# Nanobody variants against a bacterial DUF493 protein

The target was a bacterial protein containing DUF493, a domain of unknown function.

Target sequence: MIVLNGCRQKIEMSYPCSWVYKIIGREQEELRAAVAEVVQARECLVSLANSSSGGKYLCLDVELVVVSTEDREGQYLALKGHPAVVMVL

Starting nanobody (VHH): QVQLVESGGGLVQAGGSLRLSCAASGFTFSNYGFAWFRRAPGKEREFVAAISGSGDLTYYADSVKGRFTISRDHAKNTVSLQMNSLRPEDTAVYYCAAKLGRILFEIDEEFMDYWGQGTRVTVSA

Structure prediction before any mutation:
């Protein structure tokens, strides 16, 4: 997001739009299963982004179309709430 | 019976453009997501671009963002890769790959179900 008070143009959220959640977990298969369980019937792209320092964590990029701020925030909370998800960036 | 056939490869000058095509047959096109991978001489195959089953979601490797565009045509059962502003480092054999995944499309190489034979792209300085 570009900050308006710095004389920058604000990019308005225009829904529907694609959104990428970066989810952090410890086990790849468990984390991919968590994505499948949470997103269910929503079309999404899932890719391995990187591993954390020390190799204890990994990051999946989960991209899907969101239709409103409420939808985007609800999807965030659903991902964050899954036991296999350590963090959502 | 399932076939992915790439075409459109060739020799092109740096800064030029090329459009690759992948003709898909033997399965229900709309149930599959597609990806392009490439293998440069002496290197491992790497991800280039992906498109979801509906076509609404696309994803690109950082090295090609802004220069390459993936698209699909459901009427023709084809997936295309428009490659602009080509560089010598884009020289590679390009492979089309498909993954069953109308809903969840895992785009990493190990998850692909079908692969084409590849089409060679050479970008000269």
């Amino acid at each position: 997001m570009i900050v308006l008070n710095g004389c920058r143009q604000k990019i308005e959220m225009s829904y529907p739009c694609s959104w990428v959640y970066k989810i952090i977990g410890r086990e790849q298969e468990e984390l991919r299963a968590a994505v499948a369980e949470v997103v269910q019937a929503r079309e999404c792209l899932v890719s391995l982004a990187n591993s954390s320092s020390g190799g204890k964590y990994l990051c999946l990029d989960v991209e899907l179309v969101v239709v409103s701020t409420e939808d985007r925030e609800g999807q965030y909370l659903a991902l964050k709430g899954h036991p296999a998800v350590v963090m959502v960036l | 019976q399932v076939q992915l056939v790439e075409s459109g490869g060739g020799l092109v000058q740096a800064g030029g453009s090329l459009r690759l095509s992948c003709a898909a047959s033997g399965f229900t096109f709309s149930n599959y997501g597609f990806a392009w991978f490439r293998r440069a001489p002496g290197k491992e195959r790497e991800f280039v671009a992906a498109i979801s089953g509906s076509g609404d979601l696309t994803y690109y490797a950082d090295s090609v963002k802004g220069r390459f565009t993936i698209s699909r045509d459901h009427a023709k059962n084809t997936v295309s890769l428009q490659m602009n502003s080509l560089r010598p480092e884009d020289t590679a054999v390009y492979y089309c790959a498909a993954k069953l995944g109308r809903i969840l499309f895992e785009i990493d190489e190990e998850f692909m179900d079908y692969w084409g034979q590849g089409t060679r792209v050479t970008v000269s300085a």

The site centred on the target strand from Cys44 to Leu48. Around it lay a loop carrying Glu43, a helix carrying Arg32, and a second strand including Asp61 to Val65. Numbering runs sequentially along each chain and follows no antibody scheme.

All structures and changes in binding were computed, and none was confirmed by measurement. Each round mutated only the binder, starting from the working design, the best variant up to that point.

## CDR2 and CDR3 across the site

Round 1 put glutamine in place of Lys99, which had no steady target contact, and tryptophan in place of Glu106, which formed a salt bridge with target Arg32. The variant was predicted to bind about as well as the start. Gln99 made no lasting contact either, while Trp106 lay against target Arg32, Val35 and Val46. That packing may have offset the loss of the salt bridge and of some contacts from binder Leu104 and Asp108.

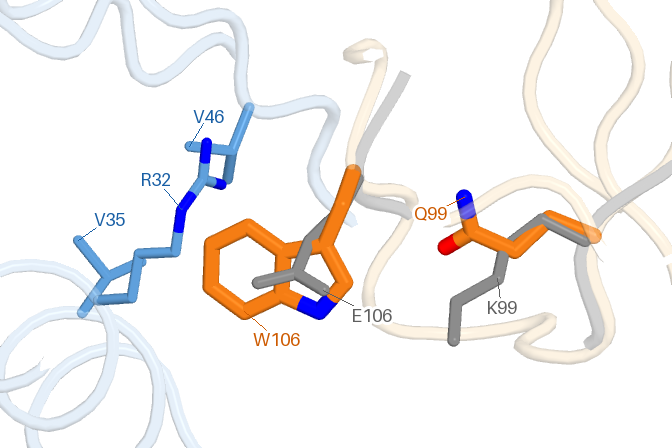
Tryptophan in place of Glu106 and glutamine in place of Lys99, with old side chains gray, new ones orange, and target Arg32, Val35 and Val46 blue. Throughout, dashed lines are the polar contacts of just the one model drawn; only those that persist from model to model count as bonds in the text.

Round 2 combined alanine in place of Thr58 with tyrosine in place of Phe105. Thr58 had only grazed target Leu45 and Glu63, whereas Phe105 rested on Leu45 and made backbone hydrogen bonds with Cys44 and Val46. Against the working design, this was the weaker predicted binder. It could not be placed reliably on the target, and this round alone could not separate the two mutations.

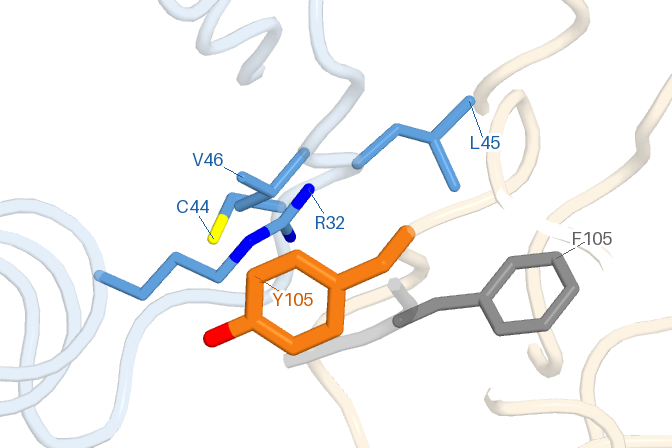
Tyrosine in place of Phe105, overlaid on the earlier pose, with target Arg32, Cys44, Leu45 and Val46.

Round 3 put proline in place of Gly53, whose backbone hydrogen-bonded to target Glu43, and tyrosine in place of Arg102, which brushed the same residue. With both present, modelled binding was worse. The new residues hardly met Glu43. Proline lacks a backbone NH to donate, a plausible cause, though neither mutation was tried alone.

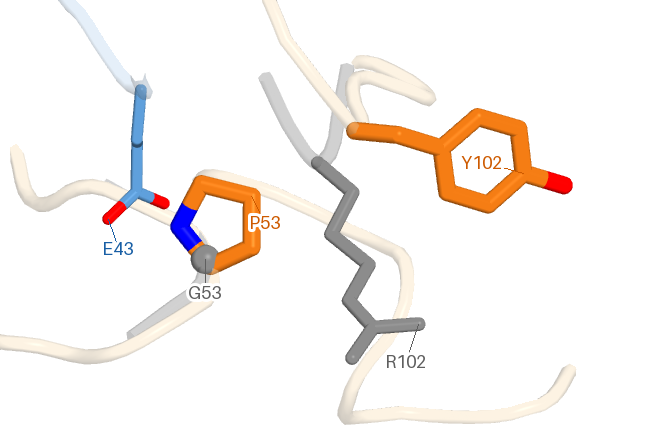
Proline in place of Gly53 and tyrosine in place of Arg102, with target Glu43.

## The target's charges at Glu43 and Arg32

Round 4 tried histidine in place of Ser54, which hydrogen-bonded to target Glu43 through both backbone and side chain. The variant was predicted to bind far worse. No dependable pose emerged, but a bulky ring probably could not fit where the small hydroxyl had met the carboxylate.

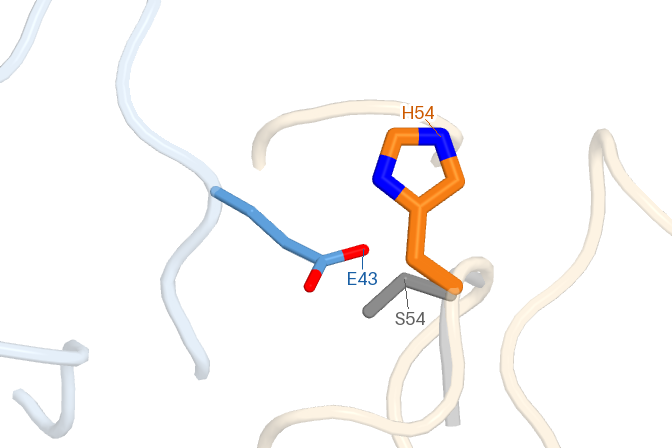
Histidine in place of Ser54, with target Glu43.

Round 5 put threonine in place of Asp108, which formed a salt bridge with target Arg32, touched Ser47 and Leu48, and hydrogen-bonded to the Leu48 backbone. This was computed to be a weaker binder than the working design. Thr108 kept only a faint contact with Arg32, suggesting that the carboxylate had anchored CDR3 to both helix and strand.

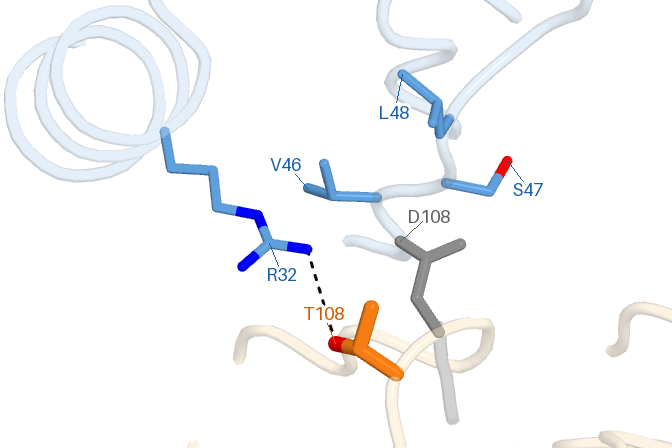
Threonine in place of Asp108, with target Arg32, Val46, Ser47 and Leu48.

Round 6 introduced arginine in place of Asp56, whose negative charge sat close to that of target Glu43. With arginine there, predicted binding improved, and the variant became the working design. Arg56 formed a salt bridge with Glu43, so the gain likely came from exchanging repulsion for attraction.

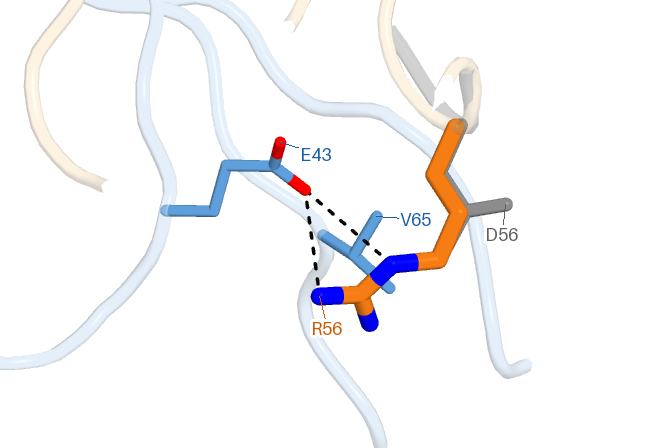
Arginine in place of Asp56, with target Glu43 and Val65.

## The central strand and its flanks

Round 7 tested tyrosine in place of Phe105 alone, at the position that paired with the target strand and rested on Leu45. The variant was predicted to bind far worse. The pose shifted: Tyr105 lay against target Arg32 and Val46 without its backbone hydrogen bonds, and binder Tyr59 lost target Asp61. The added hydroxyl apparently could not be accommodated in the original arrangement.

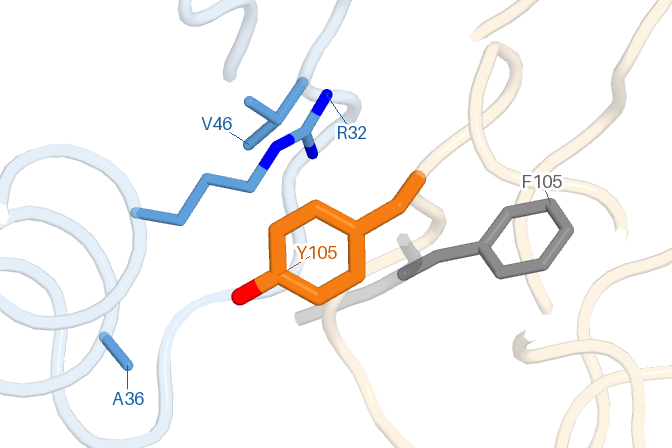
Tyrosine in place of Phe105, with the old binder overlaid on the new pose beside target Arg32, Ala36 and Val46.

Round 8 put tyrosine in place of Phe111, which leaned on target Arg32. The modelled binder was neither stronger nor weaker than the working design. Tyr111 kept that packing and added hydrogen bonds to target Glu29 and Arg32, which perhaps only replaced bonds to water.

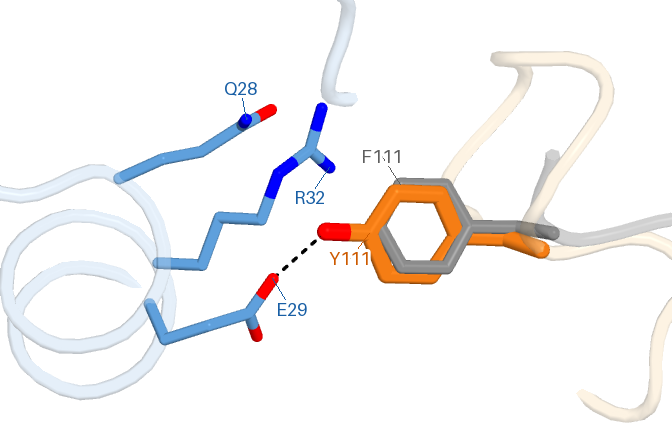
Tyrosine in place of Phe111, with target Gln28, Glu29 and Arg32.

Round 9 paired glycine in place of Arg56, the salt-bridge partner of target Glu43, with serine in place of Leu104, which contacted target Ala36, Cys44 and Val46. With these mutations, binding was expected to be far worse. No trustworthy pose was found. Removing a charge pair and a hydrophobic contact could each have contributed.

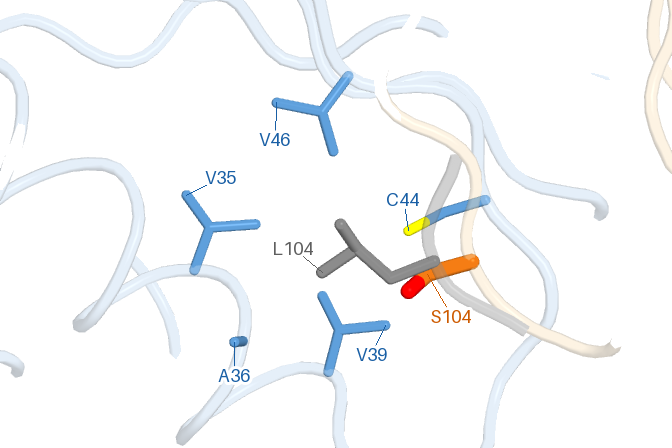
Serine in place of Leu104, with target Val35, Ala36, Val39, Cys44 and Val46.

## The glycines in the binder's loops

Round 10 tried arginine in place of Gly53, which in the working design only skimmed target Glu43. The variant was predicted to bind about as well. Arg53 also stayed at the fringe of Glu43, and without a salt bridge its charge presumably added little.

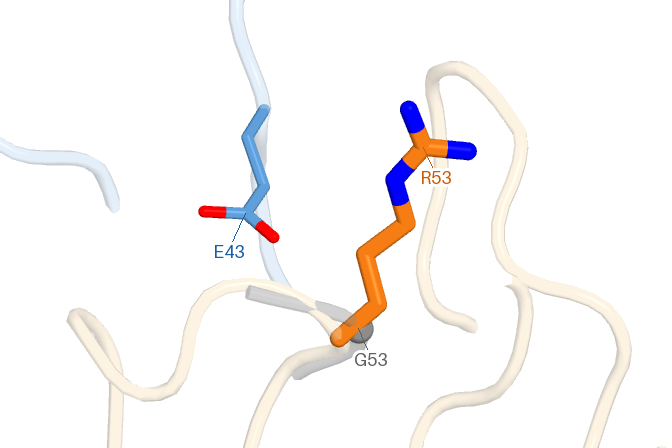
Arginine in place of Gly53, with target Glu43.

Round 11 put alanine in place of Gly101, a CDR3 residue without persistent target contact. This was the stronger predicted binder, and it became the working design. Contacts did not explain the gain: Ala101 made no steady ones, and binder Leu104 lost target Ala36. Alanine may have restricted the loop's flexibility, lowering the cost of binding.

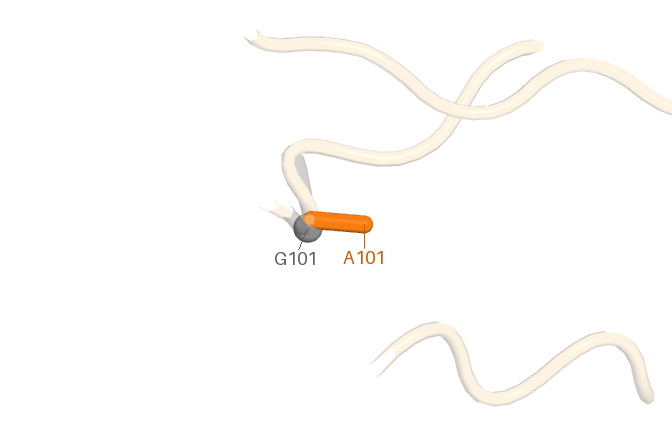
Alanine in place of Gly101, with no target residue near enough to draw.

## The two target strands and the helix

Round 12 combined valine in place of Phe105, which paired with the target strand, and glutamine in place of Asp108, which held target Arg32, Ser47 and Leu48. With both present, computed binding was far worse. Val105 retained the backbone bonds and the contact with target Leu45. Gln108 touched Leu48 and hydrogen-bonded to target Gln28, but lost the salt bridge and the bond to the Leu48 backbone. Those losses echoed round 5, although removing the aromatic ring may also have mattered.

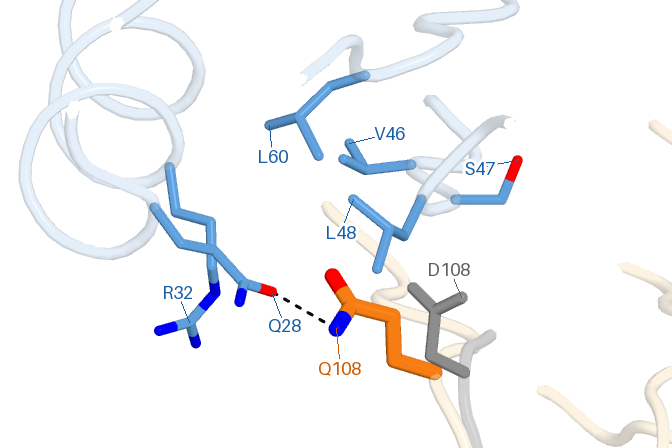
Glutamine in place of Asp108, with target residues including Gln28, Arg32, Ser47 and Leu48.

Round 13 put isoleucine in place of Leu57, which lay across target Glu43 to Leu45 and Glu63 to Val65. The variant was predicted to bind worse. Ile57 kept all those neighbours except Val65, so branching nearer the backbone seemingly fitted this surface less well.

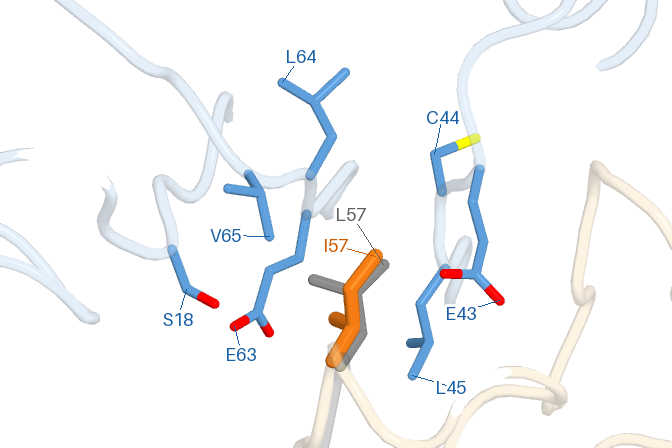
Isoleucine in place of Leu57, with target Ser18, Glu43 to Leu45, and Glu63 to Val65.

Round 14 tried methionine in place of Tyr59, which touched target Leu45, Ser47 and Asp61 and hydrogen-bonded to Asp61. The variant was modelled as neither stronger nor weaker than the working design. Met59 kept only Leu45, but fresh packing by binder Ile103 and Leu104 may have compensated.

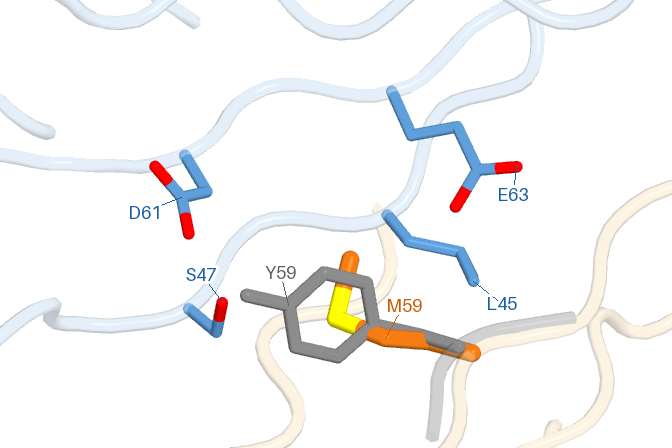
Methionine in place of Tyr59, with target Leu45, Ser47, Asp61 and Glu63.

Round 15 put glutamine in place of Glu106, a salt-bridge partner of target Arg32. With the amide there, predicted binding stayed about the same. Gln106 hydrogen-bonded to Arg32, suggesting that this position did not require a charge.

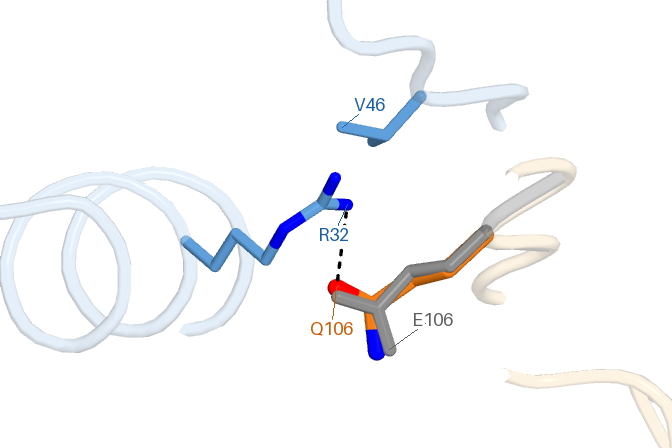
Glutamine in place of Glu106, with target Arg32 and Val46.

Round 16 brought serine in place of Gly53 and valine in place of Ile107. In this working design, Gly53 made a backbone hydrogen bond to target Glu43, while Ile107 touched target Leu45 and Ser47 and paired with the Val46 backbone. The variant was predicted to bind better, and both mutations were carried forward. Val107 kept the same contacts, Ser53 scarcely reached Glu43, and binder Ser52 and Leu104 lost some packing. The contacts offered no explanation, and neither mutation could be credited alone.

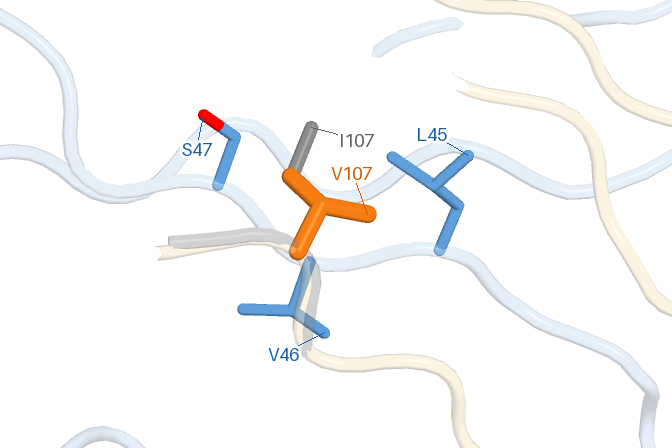
Valine in place of Ile107, with target Leu45, Val46 and Ser47.

Round 17 tested threonine in place of Glu106, still bridged to target Arg32. This was the weaker predicted binder. Thr106 only brushed target Arg32 and Val46. Since glutamine had been tolerated, as had tryptophan in a double mutant, threonine was probably too short to engage Arg32.

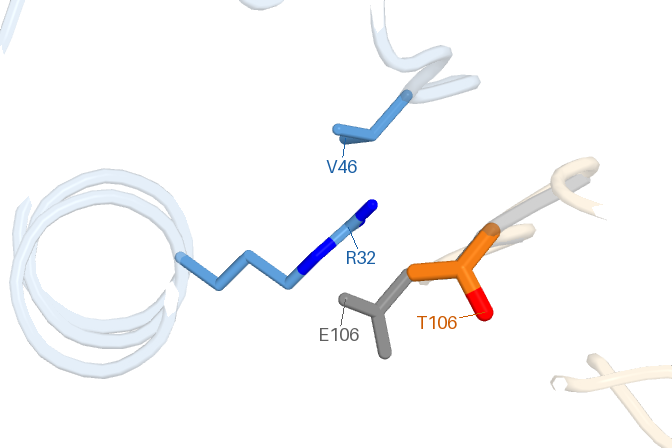
Threonine in place of Glu106, with target Arg32 and Val46.

## The whole interface

The best design came from round 16 and was predicted to bind far better than the start. It carried serine in place of Gly53, arginine in place of Asp56, alanine in place of Gly101 and valine in place of Ile107.

Final sequence: QVQLVESGGGLVQAGGSLRLSCAASGFTFSNYGFAWFRRAPGKEREFVAAISSSGRLTYYADSVKGRFTISRDHAKNTVSLQMNSLRPEDTAVYYCAAKLARILFEVDEEFMDYWGQGTRVTVSA

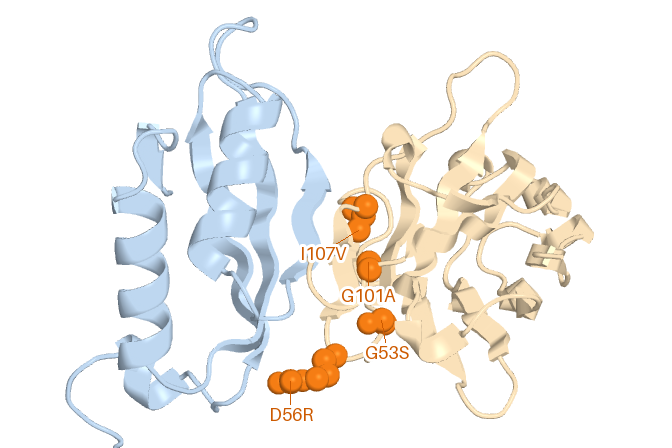
The final complex, with the target pale blue, the binder pale orange, and side chains that differ from the start as orange spheres.

The predictions favored a CDR3 whose backbone paired with target Cys44 and Val46 through binder positions 103, 105 and 107, best occupied by isoleucine, phenylalanine and valine, with alanine nearby at 101. Facing target Arg32, they favored aspartate at binder position 108 and a side chain long enough to reach it at 106, and accepted either phenylalanine or tyrosine at 111.

In CDR2, they favored Ser52 and Ser54 as hydrogen-bond donors to target Glu43, and Leu57 across the two target strands. Arginine was preferred at binder position 56, although its salt bridge was not a steady feature of the final model, so removing the repulsion may have mattered most.

The predictions argued against an acid at binder position 56, histidine at 54, isoleucine at 57, tyrosine at 105, threonine at 106 and loss of the carboxylate at 108. Proline at 53 and serine at 104 were also suspect, though each was seen only alongside another mutation.